# Shaping a minibinder against the melibiose operon regulatory protein

The starting design is a 93-residue minibinder with four helices, modelled against the melibiose operon regulatory protein of Enterobacterales. Every structure and binding outcome here is a prediction from a computed interface, not a measurement.

Target sequence: MEKNLTPQPPDPHMSSSDEKNTRSPLALYSEYQRMDIELRTPHAMTTSHWHGQVEVNVPFDGDVEYLINNEVVSIRQGYISLFWACTPHQLTRPGSCRQMAIFNLPMHLFLSWPLDRELINNVTHGMVIKSLAAQQLSVFEVQRWQQELASDNEQIRQLAIEEIALMLKRFSLSGWQPILVNKTSRTHKHSVSRHAQFYVSQMLEFIAAHYDRALTVDAVAEHVKLNPNYAMGIFSTGDAADHEAVHHRHAH

Starting binder sequence: ETAAQVARRAFNEQTGSPEFKRRIRELQAEARREGFTRSEFMAGLVRVLHEFASEALDDFMREMSPFTPRERLEALRVFLALLIRLFKALMRQ

Co-folded model of the target and the binder:
Amino acid sequence: MEKNLTPQPPDPHMSSSDEKNTRSPLALYSEYQRMDIELRTPHAMTTSHWHGQVEVNVPFDGDVEYLINNEVVSIRQGYISLFWACTPHQLTRPGSCRQMAIFNLPMHLFLSWPLDRELINNVTHGMVIKSLAAQQLSVFEVQRWQQELASDNEQIRQLAIEEIALMLKRFSLSGWQPILVNKTSRTHKHSVSRHAQFYVSQMLEFIAAHYDRALTVDAVAEHVKLNPNYAMGIFSTGDAADHEAVHHRHAH
Amino acid sequence: ETAAQVARRAFNEQTGSPEFKRRIRELQAEARREGFTRSEFMAGLVRVLHEFASEALDDFMREMSPFTPRERLEALRVFLALLIRLFKALMRQ
Repeated sequence: MEKNLTPQPPDPHMSSSDEKNTRSPLALYSEYQRMDIELRTPHAMTTSHWHGQVEVNVPFDGDVEYLINNEVVSIRQGYISLFWACTPHQLTRPGSCRQMAIFNLPMHLFLSWPLDRELINNVTHGMVIKSLAAQQLSVFEVQRWQQELASDNEQIRQLAIEEIALMLKRFSLSGWQPILVNKTSRTHKHSVSRHAQFYVSQMLEFIAAHYDRALTVDAVAEHVKLNPNYAMGIFSTGDAADHEAVHHRHAH
Repeated sequence: ETAAQVARRAFNEQTGSPEFKRRIRELQAEARREGFTRSEFMAGLVRVLHEFASEALDDFMREMSPFTPRERLEALRVFLALLIRLFKALMRQ
């Protein structure tokens, strides 16, 4: 009955950053696929680290600087940046920033959101996305979402998740630019369907969590079926592959 | 050609390509240079596999219209078996 779904503990040689208490997001398989939000004073990290989620960073009261894939990336106060954190990254200069929000979003959840296709493609190809406008969210919103995500009430947790998705949608509509930090990524000949990307993300997250044990095709197939919005057998010719988005009452 | 053969062909075209092999060699070289843990190497591997396997899945889905839902599901299971095998093989190195 209990399958090999228990996440593996983090590698003991993995980053020794101050974020050790959030160990559930340190491997590609977040042990429970949970969104995580920190609101704290940023500190310079001594080494780079990585994790399998999409990371969103918003410094509220000072500029910060990251090293991402060995490229310097500056984030001005009030501006949003996001990237797929499978890329080695390290906050190097916290400056005078006292409050910074850090969101960790499961990749499969991020892929399910009604965000711009080009933004999604840049993130999955290792680009850092930076907002062109400041002041896209407030400290009060972040504090509320932290509380709501910790709620025992599933409907409140889901509401917070939906609001965060809409915040990212608003950010994507307000303007953004990609920053090239992954020089080995290739140019697409055409857009890969979000449906295909979602399924592969779900497969890889489960495989990564269980590959060193008795992992079967049946176990992975069962896991993917436990996400009913993209159940197996709804694959079609590629133009209508995102059946969930169509059935979401025009949530395109 | 069966649906399973289409899926295998699409997978092999992406993961047998010179570009895929180059991306894996670059990841392996970076891992040695930077002293990656197994977890750090796995993160890079997932990124590369996500890119190439997503294209392969998308490619084979475009050819599935002549097949029944049962045949499409079998093809997906073949694709998954190949992905698991490849993941394990690359992590073993």

Binder helices 3 and 4 make most of the contacts. Their Val46, Leu49, Leu57, Leu80, Leu83, Ile84 and Phe87 cover a hydrophobic target surface that includes Val200, Met203, Leu204, Ile207 and Val217. Near the start of helix 3, binder Glu40 and Ala43 rest against target Trp50. Salt bridges join binder Glu19, Glu51 and Glu55 to target Arg186, and binder Arg77 to target Asp218.

All replacements are in the binder. Each mutant is built from and compared with the reference, the best design so far.

## 1. p.Glu55Met + p.Arg77Met

The pair p.Glu55Met + p.Arg77Met leaves predicted binding essentially unchanged. In helix 3, Met55 still touches target Val192 but gives up glutamate's salt bridge to Arg186 and hydrogen bond to His188. In helix 4, Met77 loses the bridge to target Asp218 and lies against Val217, Asp218 and Ala221. Nonpolar contact may offset the lost charge pairs. The starting design remains the reference.

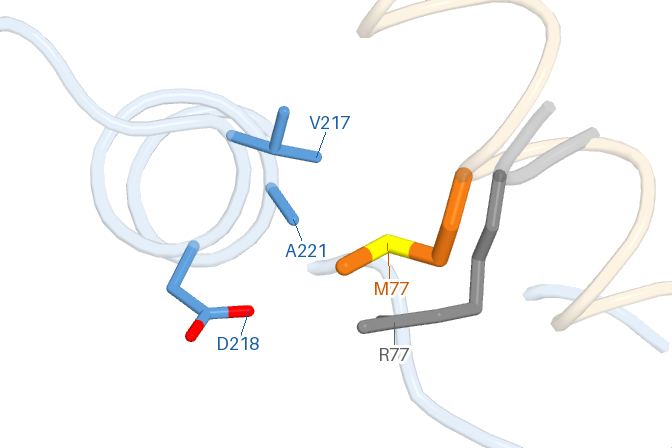
Binder p.Arg77Met beside target Val217, Asp218 and Ala221, with the old side chain gray, the new one orange and target residues blue. Only one of the repeated predictions is pictured each time, with dashes for its possible hydrogen bonds; the description keeps to bonds found in a majority of the models.

## 2. p.Glu40Gln

Carrying p.Glu40Gln, the binder is expected to attach about as firmly as before. Glutamine is similar in size to glutamate but uncharged, and it trades contact with target Trp50 for a hydrogen bond to target Ser48. The exchange appears even, and it is not kept.

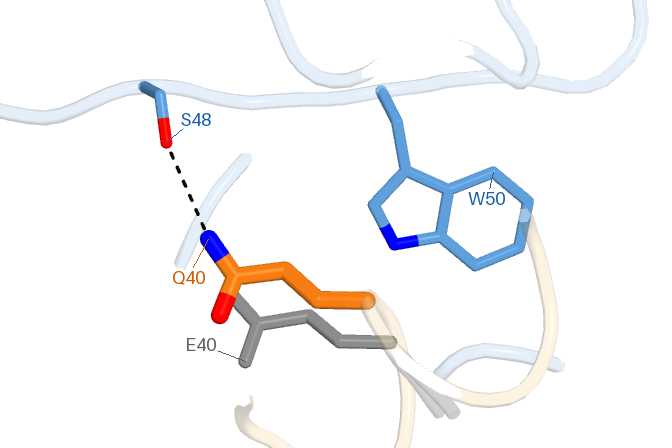
Binder p.Glu40Gln with target Ser48 and Trp50.

## 3. p.Ser54Phe + p.Phe87Lys

With p.Ser54Phe + p.Phe87Lys, the complex is predicted to be less stable. In helix 3, Phe54 keeps serine's contact with target Gln197 and also reaches Val192 and Val200. In helix 4, however, the Phe87 ring spans target Leu204, Ile207, Ala208 and Tyr211, while lysine meets only Ile207.

Swapping a ring for a charge on this hydrophobic patch is the likelier cause, though neither replacement is tested alone. Both are dropped.

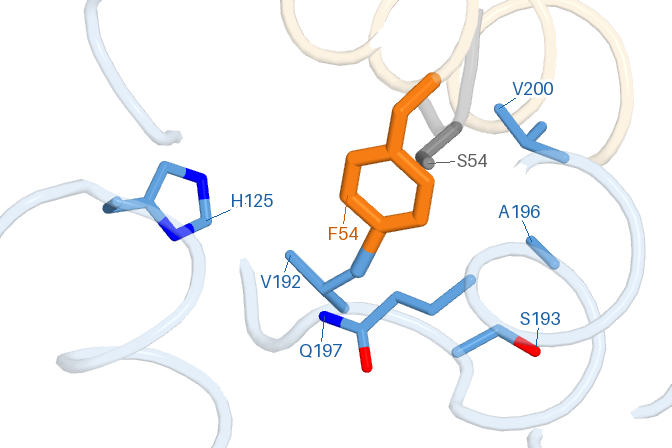
Binder p.Ser54Phe among target residues including Val192, Gln197 and Val200.

## 4. p.Ser54Asn + p.Arg77Tyr

I'd call p.Ser54Asn + p.Arg77Tyr neutral for predicted binding. Asn54 stays against target Gln197, adding a hydrogen bond to its backbone and a contact with Val200. Tyr77 sits on target Val217 and Ala221 but cannot replace the salt bridge to Asp218. Gains and losses may cancel, and the reference stands.

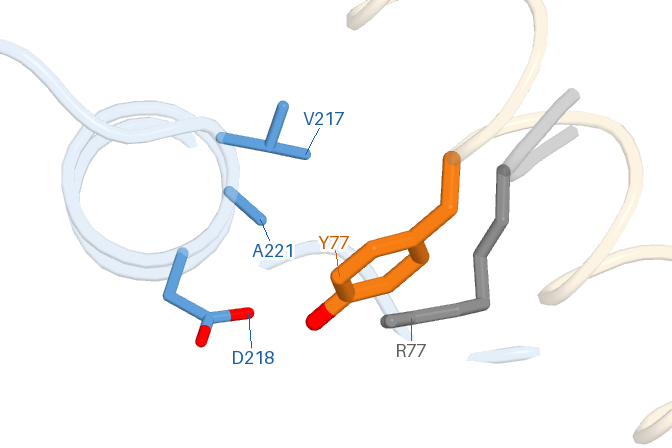
Binder p.Arg77Tyr with target Val217, Asp218 and Ala221.

## 5. p.Ala43Asp + p.Pro69Lys

For modelled binding, p.Ala43Asp + p.Pro69Lys is beneficial. In helix 3, alanine touches target Trp50 and Cys86, whereas aspartate hydrogen-bonds to target Tyr32. In helix 4, Pro69 has no lasting partner, but lysine reaches target Pro228 and hydrogen-bonds to Asn229. Binder Phe36 also meets target Trp50, and binder Met42 meets target Tyr32.

Either new hydrogen bond could explain the gain. This mutant becomes the reference, carrying both replacements forward.

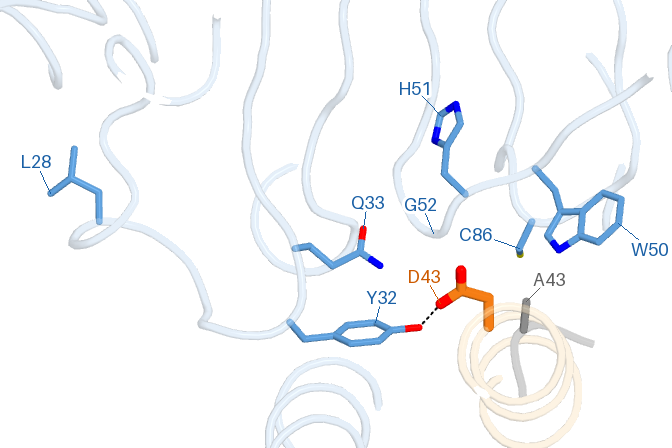
Binder p.Ala43Asp among target residues including Tyr32, Trp50 and Cys86.

## 6. p.Asp43Ala + p.Glu63Arg

Predicted binding after p.Asp43Ala + p.Glu63Arg is worse than that of the reference. Ala43 returns to target Trp50 and Cys86, the hydrogen bond to Tyr32 disappears, and the binder shifts. Position 63, further along helix 3, has no persistent target contact with either side chain. That points toward the loss of Asp43, although a longer-range charge effect is possible. Neither replacement is kept.

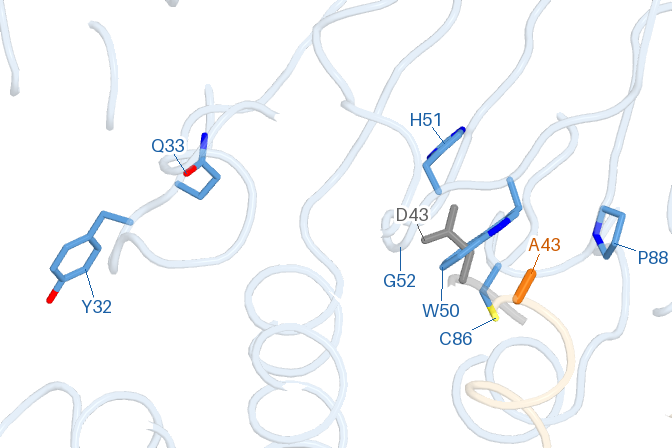
Binder p.Asp43Ala among target residues including Tyr32, Trp50 and Cys86.

## 7. p.Glu55Arg

The replacement p.Glu55Arg is predicted to weaken binding. In this reference, glutamate rests against target Val192, while arginine only grazes that residue and target His125. The target loop here carries Arg186 and Lys189, so another positive charge may be unwelcome. Glu55 stays.

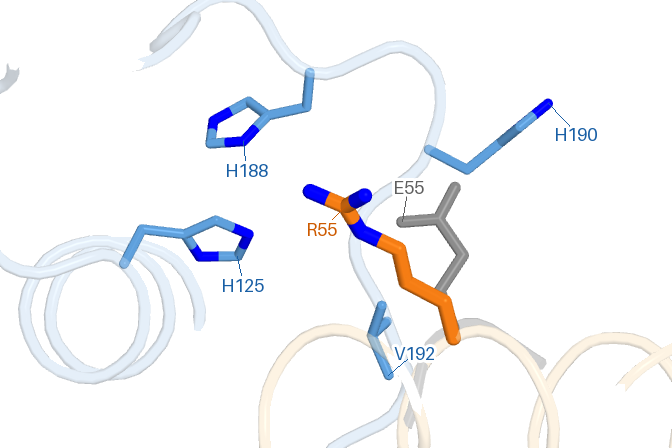
Binder p.Glu55Arg with target His125, His188, His190 and Val192.

## 8. p.Lys69Pro

Carrying p.Lys69Pro, the binder is expected to hold on about as firmly as the reference. Proline loses lysine's hydrogen bond to target Asn229, but keeps contact with Pro228 and adds Met232.

This mutant differs from the starting design only by Asp43, which suggests that the aspartate supplies most of the gain in mutant 5. The reference keeps Lys69.

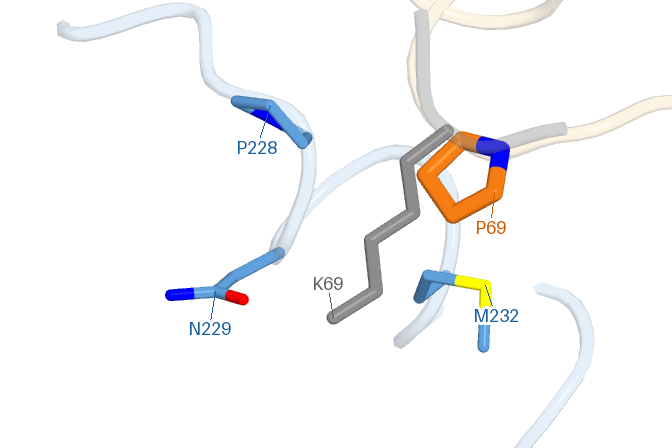
Binder p.Lys69Pro with target Pro228, Asn229 and Met232.

## 9. p.Arg77Glu

If the binder acquires p.Arg77Glu, the modelled complex becomes less stable. Contact with target Val217 survives, but the salt bridge to target Asp218 gives way to neighbouring negative charges. Binder Lys69 also loses its target contacts.

Uncharged methionine and tyrosine are tolerated here in double mutants, so repulsion probably costs more than the missing bridge. Arg77 stays.

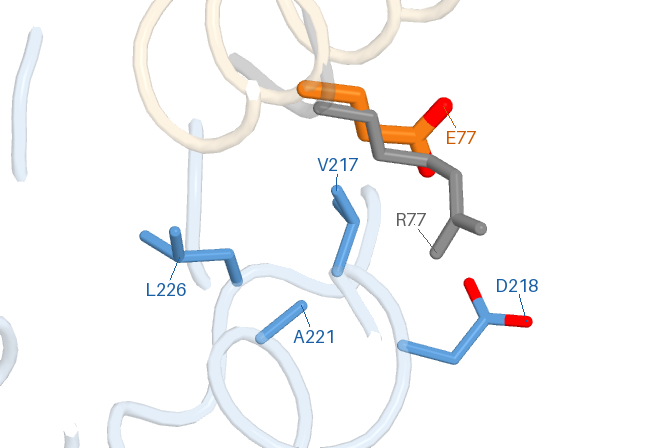
Binder p.Arg77Glu with target Val217, Asp218, Ala221 and Leu226.

## 10. p.Phe36Leu

I'd call p.Phe36Leu a winner for predicted binding. Position 36 lies in the loop before helix 3, and both side chains lean on target Trp50. Elsewhere, binder Glu19 gains a salt bridge to target Arg186 and binder Leu76 meets target Ala231, while binder Lys69 loses its bond to target Asn229.

The smaller leucine may let the binder settle more comfortably, but the local contacts do not explain the gain. This mutant becomes the reference.

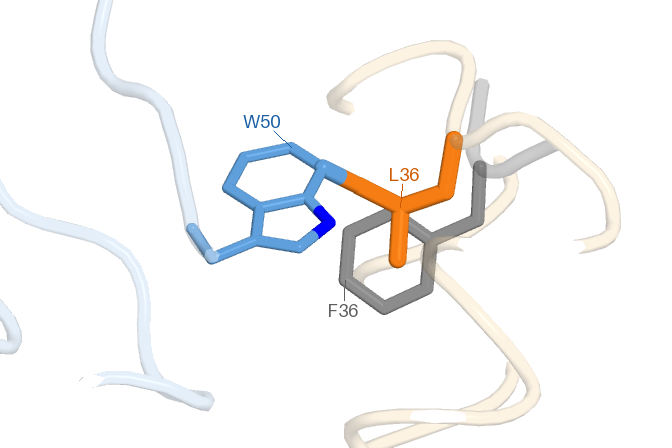
Binder p.Phe36Leu beside target Trp50.

## 11. p.Glu40Gln

On this reference, p.Glu40Gln is detrimental to computed binding. Gln40 keeps glutamate's contact with target Trp50 and adds a hydrogen bond to it through the binder backbone, while distant binder Leu73 loses target Asn227.

These contacts offer no clear cause. The same replacement is neutral in mutant 2, so its effect seems to depend on the surrounding design. Glu40 stays.

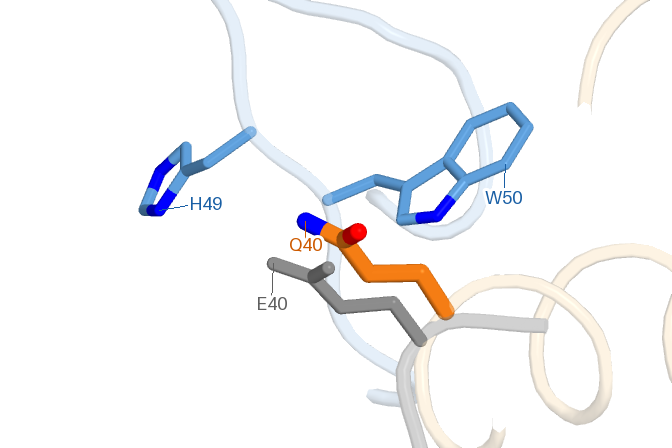
Binder p.Glu40Gln with target His49 and Trp50.

## 12. p.Asp43Ala + p.Glu55Arg

After p.Asp43Ala + p.Glu55Arg, predicted binding falls below that of the reference. Asp43 now nestles against target His51 and Gly52, hydrogen-bonding to Tyr32 and the Gly52 backbone. Alanine's methyl group can form neither bond and touches only target Pro88. Arg55 lies against target His188 and Val192, without glutamate's salt bridge to Arg186.

The binder shifts, and its Leu36 and Glu40 leave target Trp50. Both replacements may contribute, and both are dropped.

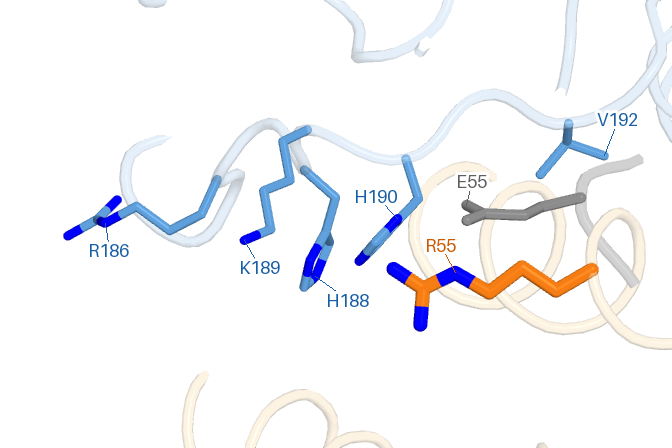
Binder p.Glu55Arg among target residues including Arg186, His188 and Val192.

## 13. p.Glu40Gln + p.Asp43Ala

Together, p.Glu40Gln + p.Asp43Ala weaken modelled binding. Gln40 touches target Trp50 as glutamate does, and Ala43 joins it there, giving up the hydrogen bonds to target Tyr32 and Gly52. Losing that polar anchor plausibly hurts, but Gln40 alone is also unfavorable on this reference, so the blame cannot be divided. Neither is kept.

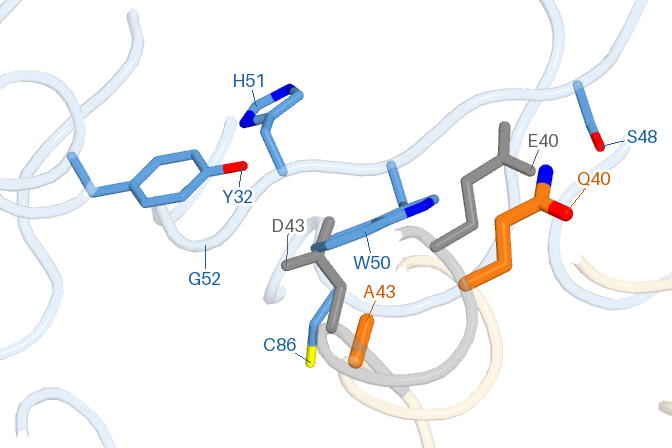
Binder p.Glu40Gln + p.Asp43Ala among target residues including Tyr32, Trp50 and Gly52.

## 14. p.Glu55Arg

Carrying p.Glu55Arg alone, the binder is expected to attach less firmly. Glutamate pairs with target Arg186 and touches Lys189 and Val192, while arginine meets target His190 and Val192. Binder Gln14 and Glu19 also lose their hold on target Arg186, suggesting that the charge reversal unsettles a wider polar network. The reference stands.

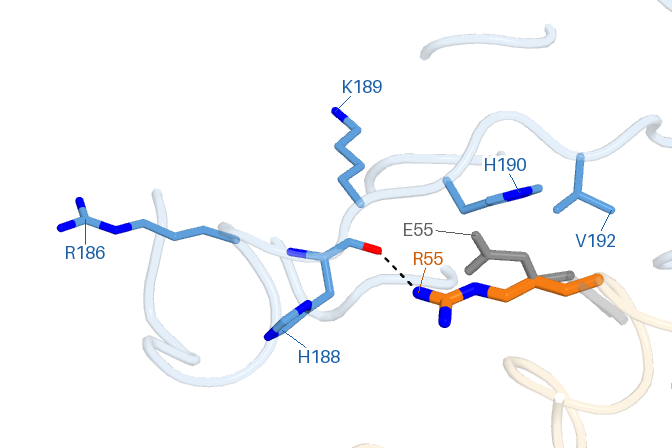
Binder p.Glu55Arg with target Arg186, His188, Lys189, His190 and Val192.

## The best design and what the target favors

The best design is mutant 10, which carries p.Phe36Leu + p.Ala43Asp + p.Pro69Lys relative to the start. Its predicted binding is far better than the starting design's, and its interface is modelled with confidence.

Final binder sequence: ETAAQVARRAFNEQTGSPEFKRRIRELQAEARREGLTRSEFMDGLVRVLHEFASEALDDFMREMSPFTKRERLEALRVFLALLIRLFKALMRQ

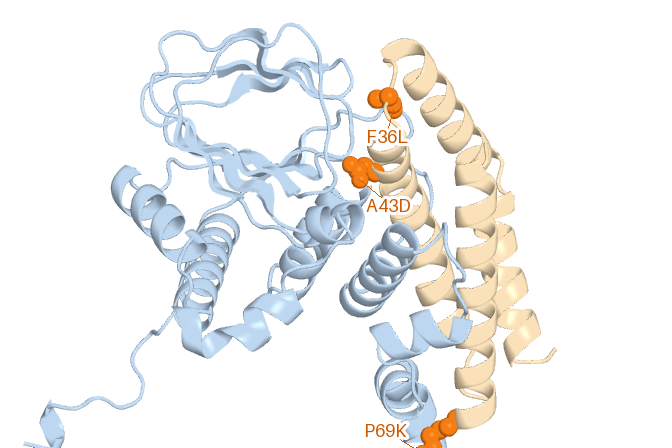
The whole final complex, with the target pale blue, the binder pale orange and the side chains of binder Leu36, Asp43 and Lys69 as orange spheres.

The predictions favor a hydrophobic binder face over the target surface running from Val200 to Ala221. Binder Val46, Leu49, Leu57, Phe79, Leu80, Leu83, Ile84 and Phe87 supply it, while binder His50 spans target Trp84, Gln197 and Leu204. Their importance is mostly inferred from contacts, since only Phe87 is ever replaced.

Around that core, the models favor aspartate at binder position 43 to accept hydrogen bonds from target Tyr32 and Gly52, and leucine over phenylalanine at binder position 36, beside target Trp50. In that setting, binder position 40 does better with glutamate than glutamine. Binder position 69 accepts lysine or proline.

Binder Glu55 and Arg77 complement target Arg186 and Asp218, although methionines at both are tolerated in the starting design. The predictions argue against reversing either charge, against returning position 43 to alanine and, less certainly, against replacing the Phe87 ring with lysine.